# Substitutions in a nanobody designed against glutathione S-transferase

The target is glutathione S-transferase from Pseudomonadota.

Target sequence: MREIVTFLELYLELTVRELYPEAFFGGKVSDNVKERQLKLLTRYIPAFARLAKFSPYIAGDTFTLADCAAAVHLPLVSSCTKIIYGKDLLADLPVKDYLKTLSERPSVQKVNADRKANTELMLSRNK

Starting nanobody, numbered sequentially along the chain: EVQLVESGGGVVQPGGSLRLSCVASRIDVYLNPMAWYRQTPGNQRDWLATILFDGETGYADSVKGRFTVSRDNAKNTVYLQMNSLRPEDTALYYCRDKDNDYWGQGTLVTVSS

Here is the predicted structure of the unmutated complex.
């Protein structure tokens, strides 16, 4: 559980966040940064795939804090990579079906709506 | 197919306010990066504001502090609250689903005395 949350935040989210100015916020990101982040994601996404279970939850058969983190970060990684690189780099993982299953839970719906205001509080409660 | 329908445009005096709405169908606004753009005749569409899945927002410098993007997930609607409007804000305003590259048809805002 903790290992998956750390990976989502430090290896996936921080890596793709460098692309957000061009992907989402009307700016530009240099080709050197795009190339660097692609190399990192090409290494990190297979490593994430070895940690994630998707059975049916990210860490196994029980809903955990890691699913709250995944519900926030995975859609951003998919969208950002699709916009910047022309291809969803998570396309080979069962992320779409997983996120659909999660989106039907009230706790996941609240995390998605309140991430900016409540992320630290939700994470601290579910350690 | 995705449909985005903007509304709320109109004629307003300088310094006035308007709230634009974008009602989405066949996508969920809380699962897609939604953005507002505007266009004047003969020019490219200019990015104004974006709201992400997690509620994070960002704004172009020209509108920061005057415009606010928000959403209502229950109504599947994205809003653009425009305050302190200026004549240079006169434009056709569009919402966009950036992930799937869908655009609305636009709503006209005219700021004139």

All structures and binding effects described here were predicted by computation, and none were measured.

## 1. Asp54Thr

Asp54Thr, in the binder's CDR2, was predicted to be damaging. The aspartate had grazed target Val72, Leu76 and Lys116. With threonine the binder repositioned, and the residue brushed target Thr119, Glu120 and Leu123 in place of Lys116. Threonine's branching may have suited the loop poorly, but such faint contacts did not explain the result.

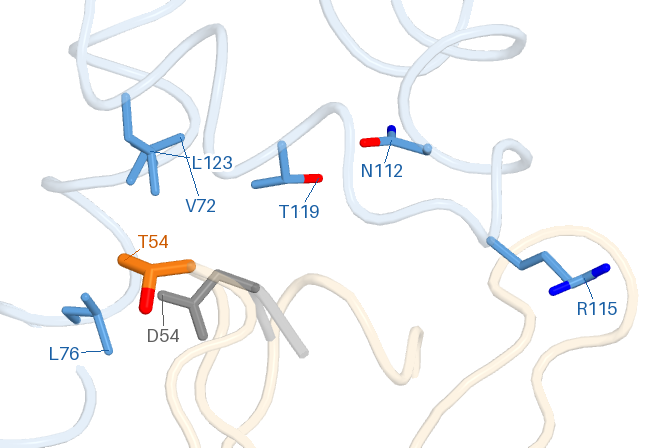
Asp54Thr with target Val72, Leu76, Thr119 and Leu123, showing the old side chain in gray, the new one in orange and target residues in blue. Throughout, dashed lines are the polar contacts of just the one model drawn; the text goes by what most predictions agree on, which may be fewer bonds.

## 2. Lys98Trp

Placing Lys98Trp in CDR3 was predicted to be severely damaging. The lysine had hydrogen-bonded to the backbone of target Ala23 and rested against Phe24, both in a helix. The candidate could not be placed reliably on the target, perhaps because a broad, rigid indole did not fit where a slender chain had lain.

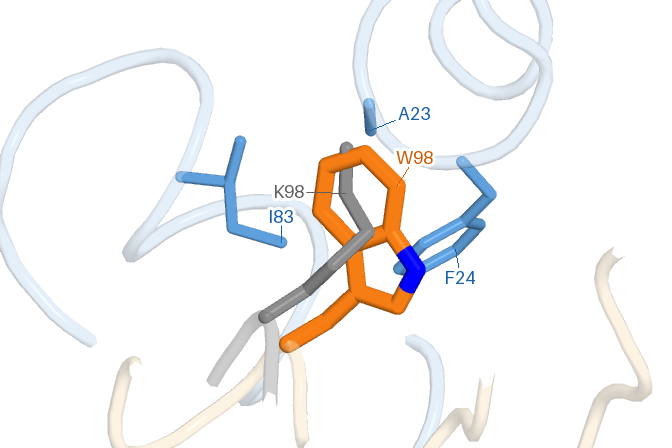
Lys98Trp with target Ala23, Phe24 and Ile83.

## 3. Thr50Ile and Glu56Gln

Together, the CDR2 substitutions Thr50Ile and Glu56Gln were predicted to be damaging. Isoleucine kept the threonine's packing against target Phe24 and Phe25 but lost its hydrogen bond to the Phe24 backbone. Glutamine gave up the salt bridge to target Arg17 and only skimmed Phe25. The binder also moved, and its Leu52 came away from target Tyr20. Either polar loss could have mattered.

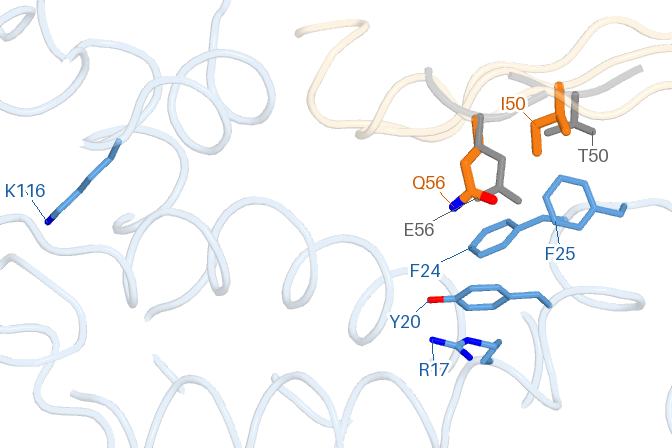
Thr50Ile and Glu56Gln with target Arg17, Tyr20, Phe24 and Phe25.

## 4. Asp54Ser and Asp99Ser

The pairing of Asp54Ser in CDR2 with Asp99Ser in CDR3 was predicted to be tolerated, and the starting sequence remained the best design so far. Binder Ser54 still grazed target Val72 and Leu76. Binder Ser99 kept the hydrogen bond to target Ser79 but lost the packing there and the backbone bond to Lys82. New contacts from binder Tyr30 and Asn73 to target Asn112 may have compensated. Neither negative charge appeared essential.

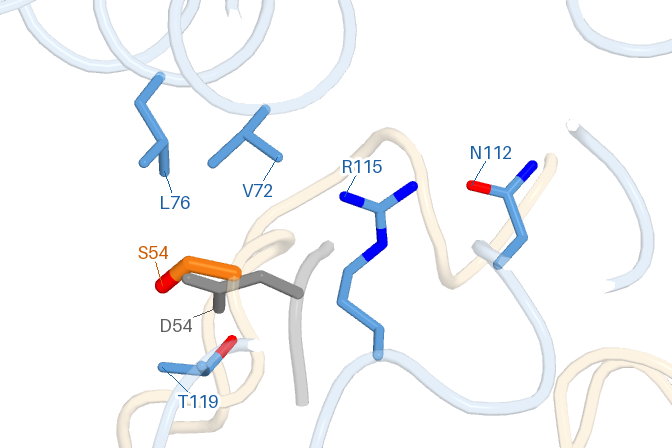
Asp54Ser with target Val72, Leu76 and Asn112.

## 5. Asn100Arg

Asn100Arg, in CDR3, was predicted to be tolerated, with no gain worth keeping. Both side chains made only glancing contact with target Lys82. A positive charge near a lysine can be costly, but this position was probably too peripheral for that to matter.

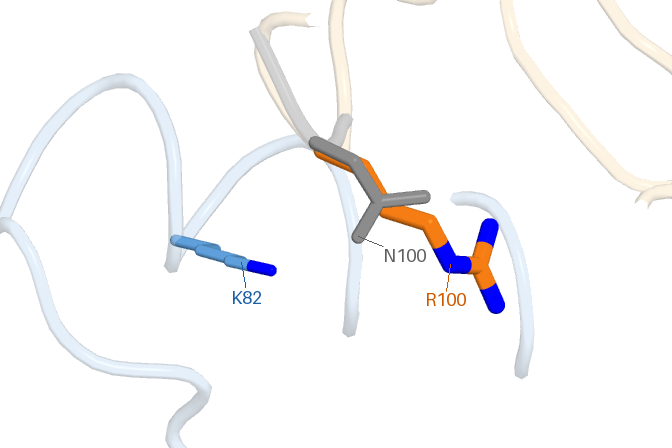
Asn100Arg with target Lys82.

## 6. Leu52Tyr

The CDR2 substitution Leu52Tyr was predicted to be highly damaging. The leucine had nestled among target Tyr20, Phe24, Phe25 and Leu76, a hydrophobic cluster well suited to an aliphatic side chain. No dependable binding arrangement emerged with tyrosine, whose larger ring and polar hydroxyl probably did not fit there.

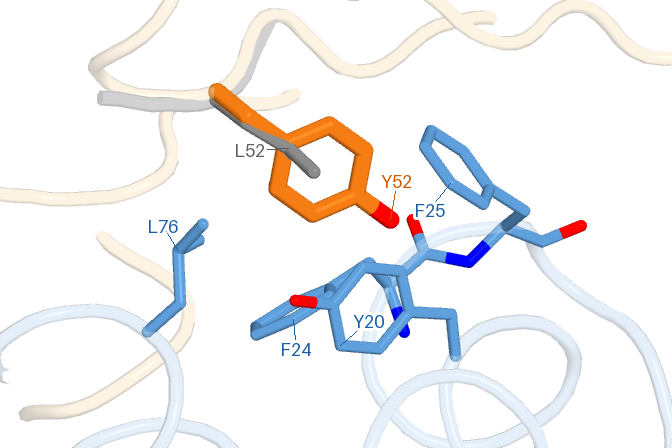
Leu52Tyr, overlaid on the earlier design's pose, with target Tyr20, Phe24, Phe25 and Leu76.

## 7. Thr50Leu

Thr50Leu on its own was predicted to be severely damaging, and the model of the complex became unreliable. Threonine had both packed against target Phe24 and Phe25 and hydrogen-bonded to the Phe24 backbone. Leucine, like isoleucine before it, had no hydroxyl to make that bond, a likely cause of the loss.

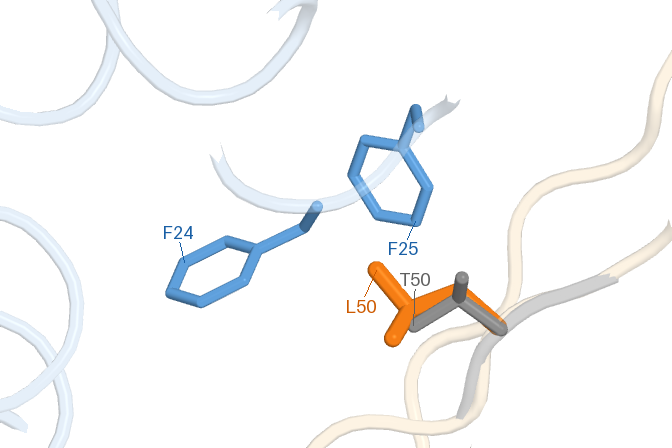
Thr50Leu, overlaid on the earlier design's pose, with target Phe24 and Phe25.

## 8. Leu52Ser and Phe53Tyr

Combining Leu52Ser with Phe53Tyr in CDR2 was predicted to be highly damaging, leaving no trustworthy placement of the binder. Leu52 had filled the target's hydrophobic cluster, while Phe53 had lain along helical target residues Pro75, Leu76 and Ser79. Small, polar serine probably left the cluster unfilled, although the added hydroxyl at position 53 could also have contributed.

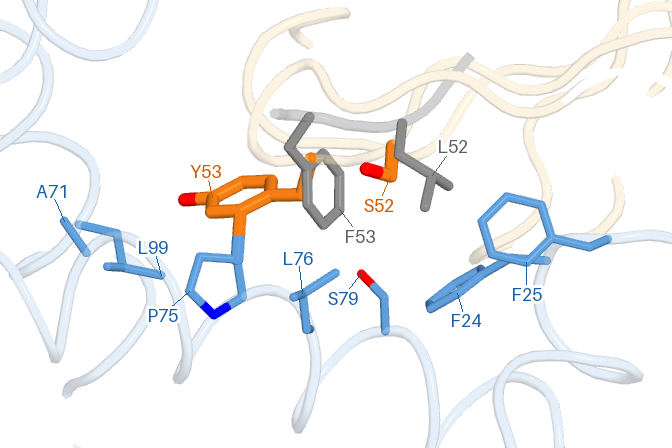
Leu52Ser and Phe53Tyr with target Phe24, Phe25, Pro75, Leu76 and Ser79.

## 9. Lys98Leu

Lys98Leu was predicted to be advantageous, and this candidate became the best design so far. Leucine gave up the hydrogen bond to the target's Ala23 backbone but stayed against Phe24 as the binder settled into a new position. A moderate nonpolar side chain may have covered the ring without the cost of partly burying a charge. The earlier tryptophan result therefore looked more like a problem of bulk than of the missing bond.

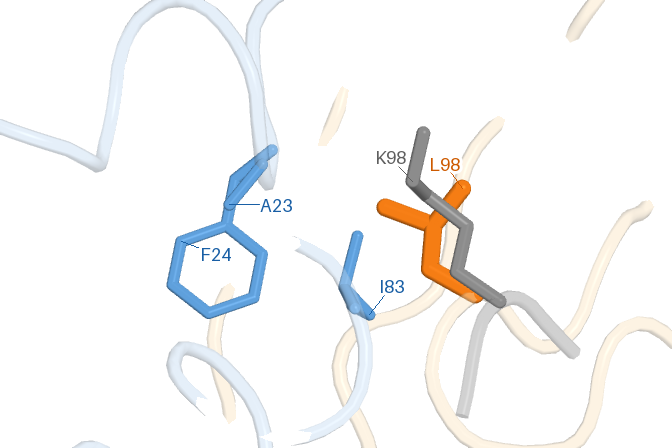
Lys98Leu with target Ala23, Phe24 and Ile83.

## 10. Leu31Met

In CDR1, Leu31Met was predicted to be tolerated but was not carried forward. Leucine had just reached target Asn112, whereas methionine lay against target Leu99. The binder's orientation changed, and its Tyr30 gained a hydrogen bond to target Asn112. These new contacts brought no net benefit.

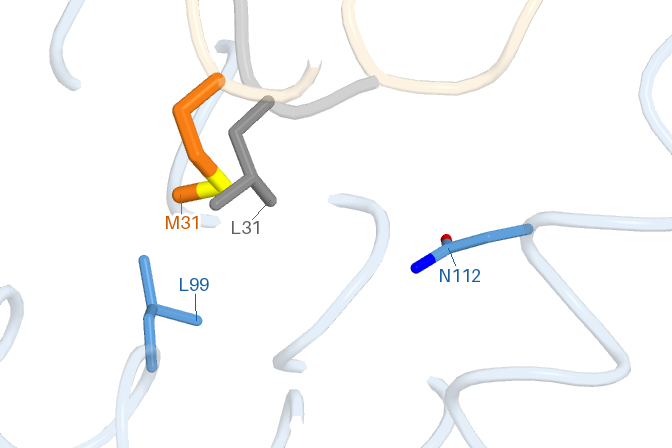
Leu31Met with target Leu99 and Asn112.

## 11. Asp54Pro and Gly55Glu

Asp54Pro with Gly55Glu, both in CDR2, was predicted to be tolerated, though not adopted. In the best design so far, Asp54 had leaned on target Arg115 and formed a backbone-to-backbone hydrogen bond with it. Proline met target Val72 instead, and binder Phe53 lost its packing with target Leu76. Position 55 had no lasting contact as either residue. The loop seemed able to trade one set of contacts for another.

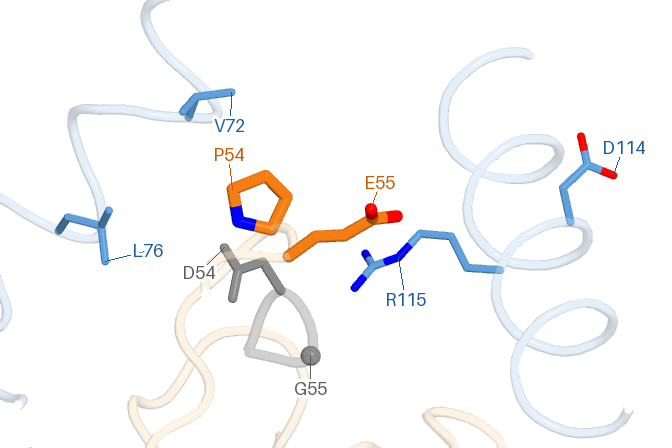
Asp54Pro and Gly55Glu with target Val72, Leu76 and Arg115.

## 12. Tyr30Asp

Tyr30Asp, in CDR1, was predicted to be tolerated, and the best design so far was unchanged. Tyrosine had rested on target Asn112, while the shorter aspartate found no consistent partner. The ring's contact with this polar helix residue apparently contributed little.

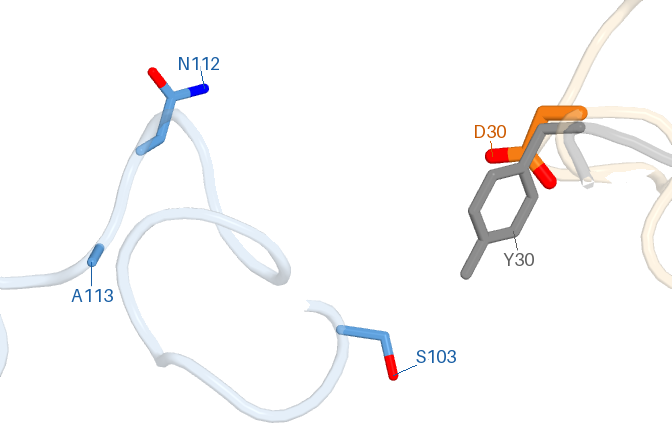
Tyr30Asp with target Ser103, Asn112 and Ala113.

## 13. Tyr30Phe and Gly58Ser

A candidate carrying Tyr30Phe in CDR1 and Gly58Ser in CDR2 was predicted to be damaging. The ring at position 30 moved from target Asn112 to Lys116. Serine pressed against target Phe25, which glycine had only brushed. That closer contact might have been crowding, but this candidate alone could not separate the two substitutions.

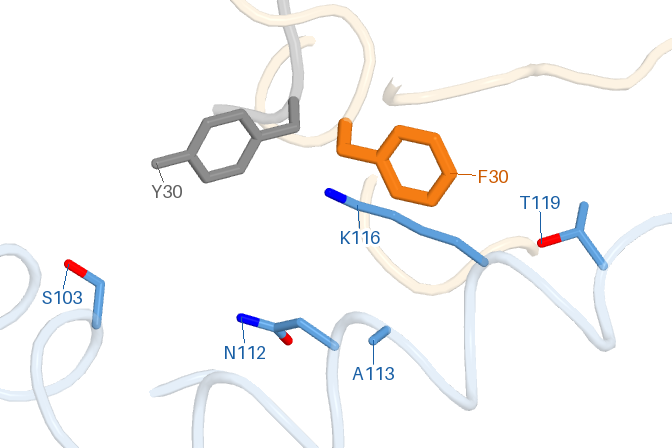
Tyr30Phe with target Asn112 and Lys116.

## 14. Thr50Val

Thr50Val was predicted to be severely damaging. Valine retained packing with target Phe25 but lost both the packing and the hydrogen bond with Phe24. The binder was displaced, and its Glu56 no longer paired with target Arg17.

Valine has nearly the shape of threonine, with a methyl in place of the hydroxyl, so this was the best evidence that the hydroxyl mattered. The contacts did not explain why the earlier candidate containing Thr50Ile had suffered less.

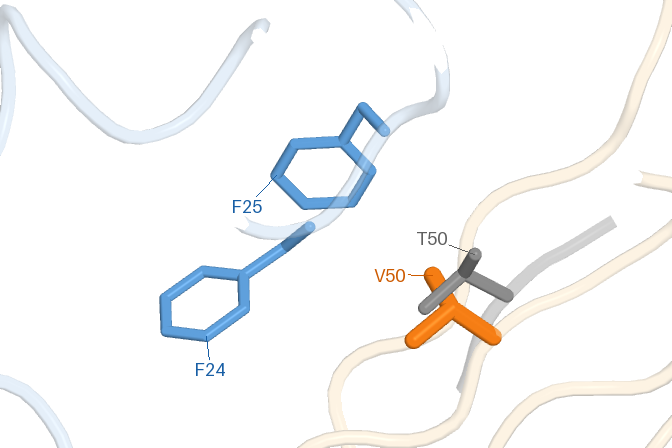
Thr50Val with target Phe24 and Phe25.

## 15. Asp99Phe

Asp99Phe was predicted to be tolerated and was not kept. The aspartate had lain against target Ser79 and hydrogen-bonded to it. In a rearranged complex, phenylalanine packed among target Pro75, Ser78, Val95, Lys96 and Leu99, while its backbone bonded to Ser79 and Lys82.

Other gains included a salt bridge from binder Asp54 to target Arg17. However, binder Thr50 lost its packing with target Phe25, as did binder Phe53 with target Pro75. The gains and losses may have cancelled.

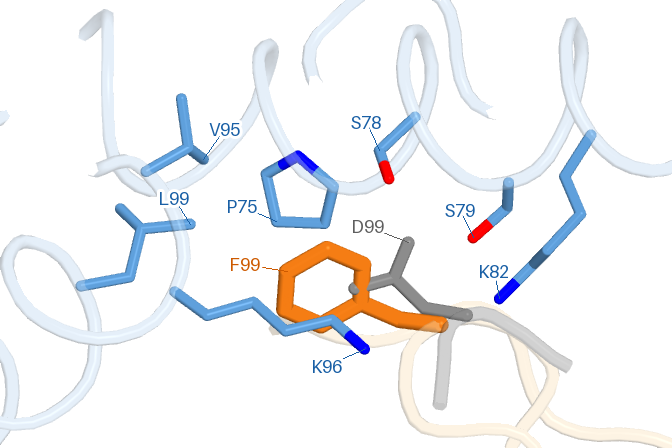
Asp99Phe, with the old binder overlaid on the new pose, beside target Pro75, Ser78, Ser79, Lys82, Val95, Lys96 and Leu99.

## 16. Tyr30Phe

By itself, Tyr30Phe was predicted to be tolerated, without displacing the best design so far. The tyrosine's packing against target Asn112 gave way to light contact with Asn112 and Arg115. This suggested that the damage in candidate 13 came from Gly58Ser or from the combination.

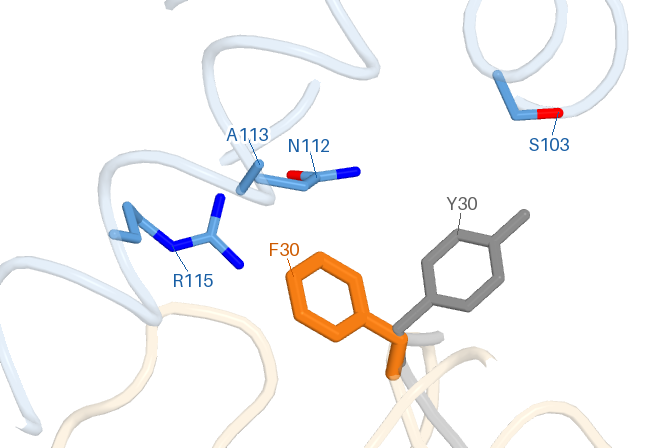
Tyr30Phe with target Asn112 and Arg115.

## 17. Gly55Leu

Gly55Leu was predicted to be tolerated and was likewise left behind. Neither residue engaged the target consistently, so the added hydrophobic side chain presumably had nothing to bury itself against.

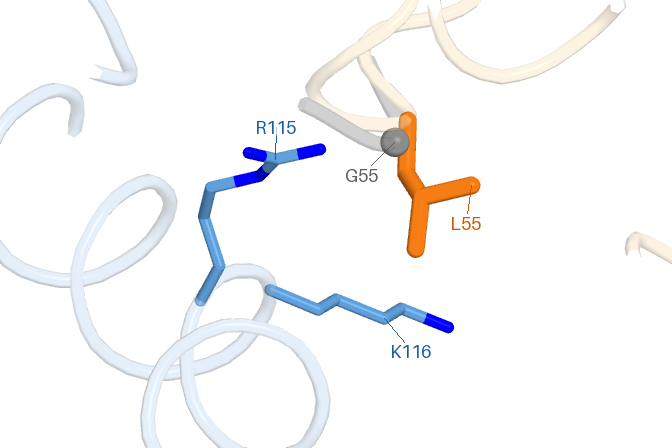
Gly55Leu with target Arg115 and Lys116.

## 18. Asn32Tyr and Phe53Pro

Asn32Tyr in CDR1 together with Phe53Pro in CDR2 was predicted to be advantageous, making this the best design so far. Tyrosine lightly touched target Ser79, where asparagine had made no stable contact with the target. Proline kept the phenylalanine's contact with target Leu76 but not with Pro75. The binder adjusted its position, and the backbone of its Asp99 gained a hydrogen bond to target Lys82.

Proline may have stiffened CDR2, or the redistributed bulk may have improved the fit against the helix. Neither substitution was tested alone, so the credit belonged to the pair.

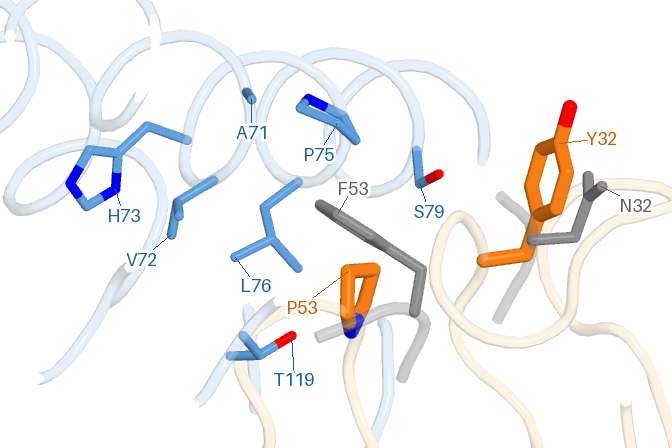
Asn32Tyr and Phe53Pro with target Pro75, Leu76 and Ser79.

## 19. Tyr30Asp and Thr57Ile

Adding Tyr30Asp in CDR1 and Thr57Ile in CDR2 was predicted to be tolerated, and neither was retained. Aspartate again lost the contact with target Asn112. Isoleucine skimmed target Phe25 just as threonine had, probably too lightly for its greater hydrophobicity to help.

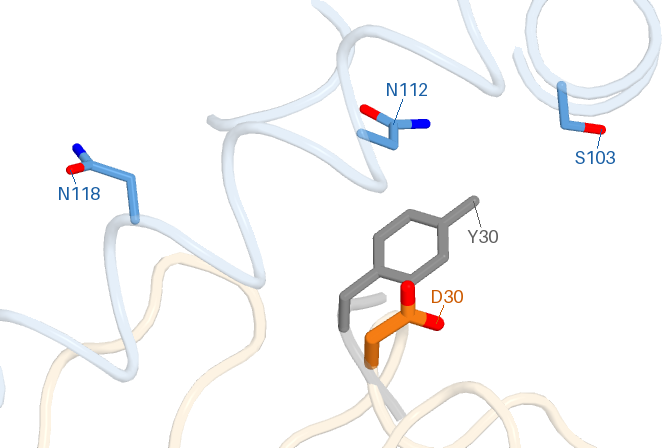
Tyr30Asp with target Ser103, Asn112 and Asn118.

## What the predictions favored

The best design overall was candidate 18, carrying Asn32Tyr, Phe53Pro and Lys98Leu. It was predicted to be strongly advantageous relative to the starting nanobody, and its interface was modelled with confidence.

Final sequence: EVQLVESGGGVVQPGGSLRLSCVASRIDVYLYPMAWYRQTPGNQRDWLATILPDGETGYADSVKGRFTVSRDNAKNTVYLQMNSLRPEDTALYYCRDLDNDYWGQGTLVTVSS

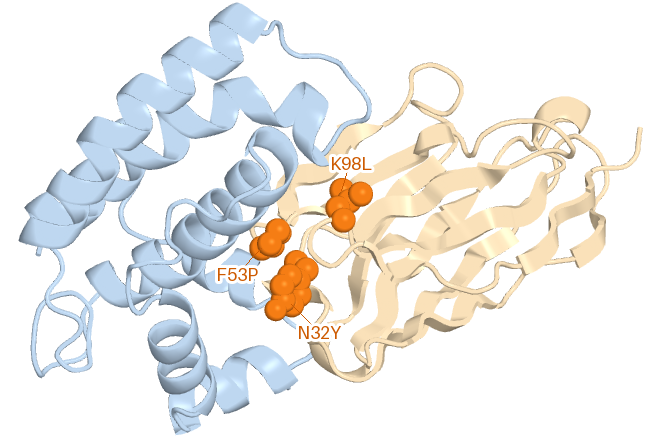
The whole final complex, with the target in pale blue, the binder in pale orange and the side chains that differ from the start as orange spheres.

The predictions favored close, mostly nonpolar coverage of target Phe24 and Phe25, where a helix gives way to a loop. Binder Leu52 sat between these rings and target Tyr20 and Leu76. Binder Pro33 and Leu98 covered target Phe24, and framework Trp47 lay over target Phe25 and Gly26. Leucine was the preferred residue tested at both 52 and 98, and larger aromatics fared very badly at each.

Within that patch, the predictions favored threonine at binder position 50, whose hydroxyl could reach the target's Phe24 backbone. Every candidate with a purely hydrophobic replacement lost ground. Binder Glu56 and its salt bridge to target Arg17 also seemed worth keeping, as did Gly58 beside target Phe25, although neither was changed alone.

Along the target helix bearing Leu76, Ser79 and Lys82, the favored arrangement combined binder Tyr32 and Pro53. Binder Asp99 hydrogen-bonded to target Ser79 and formed a salt bridge with Lys82, though earlier designs had tolerated other residues there. Binder positions 30, 31, 55, 57 and 100 accepted changes without benefit, and position 54 accepted serine or proline in paired substitutions but not threonine alone. Overall, the predictions argued against adding bulk in the hydrophobic core, removing the Thr50 hydroxyl, or expecting extra peripheral contacts alone to improve binding.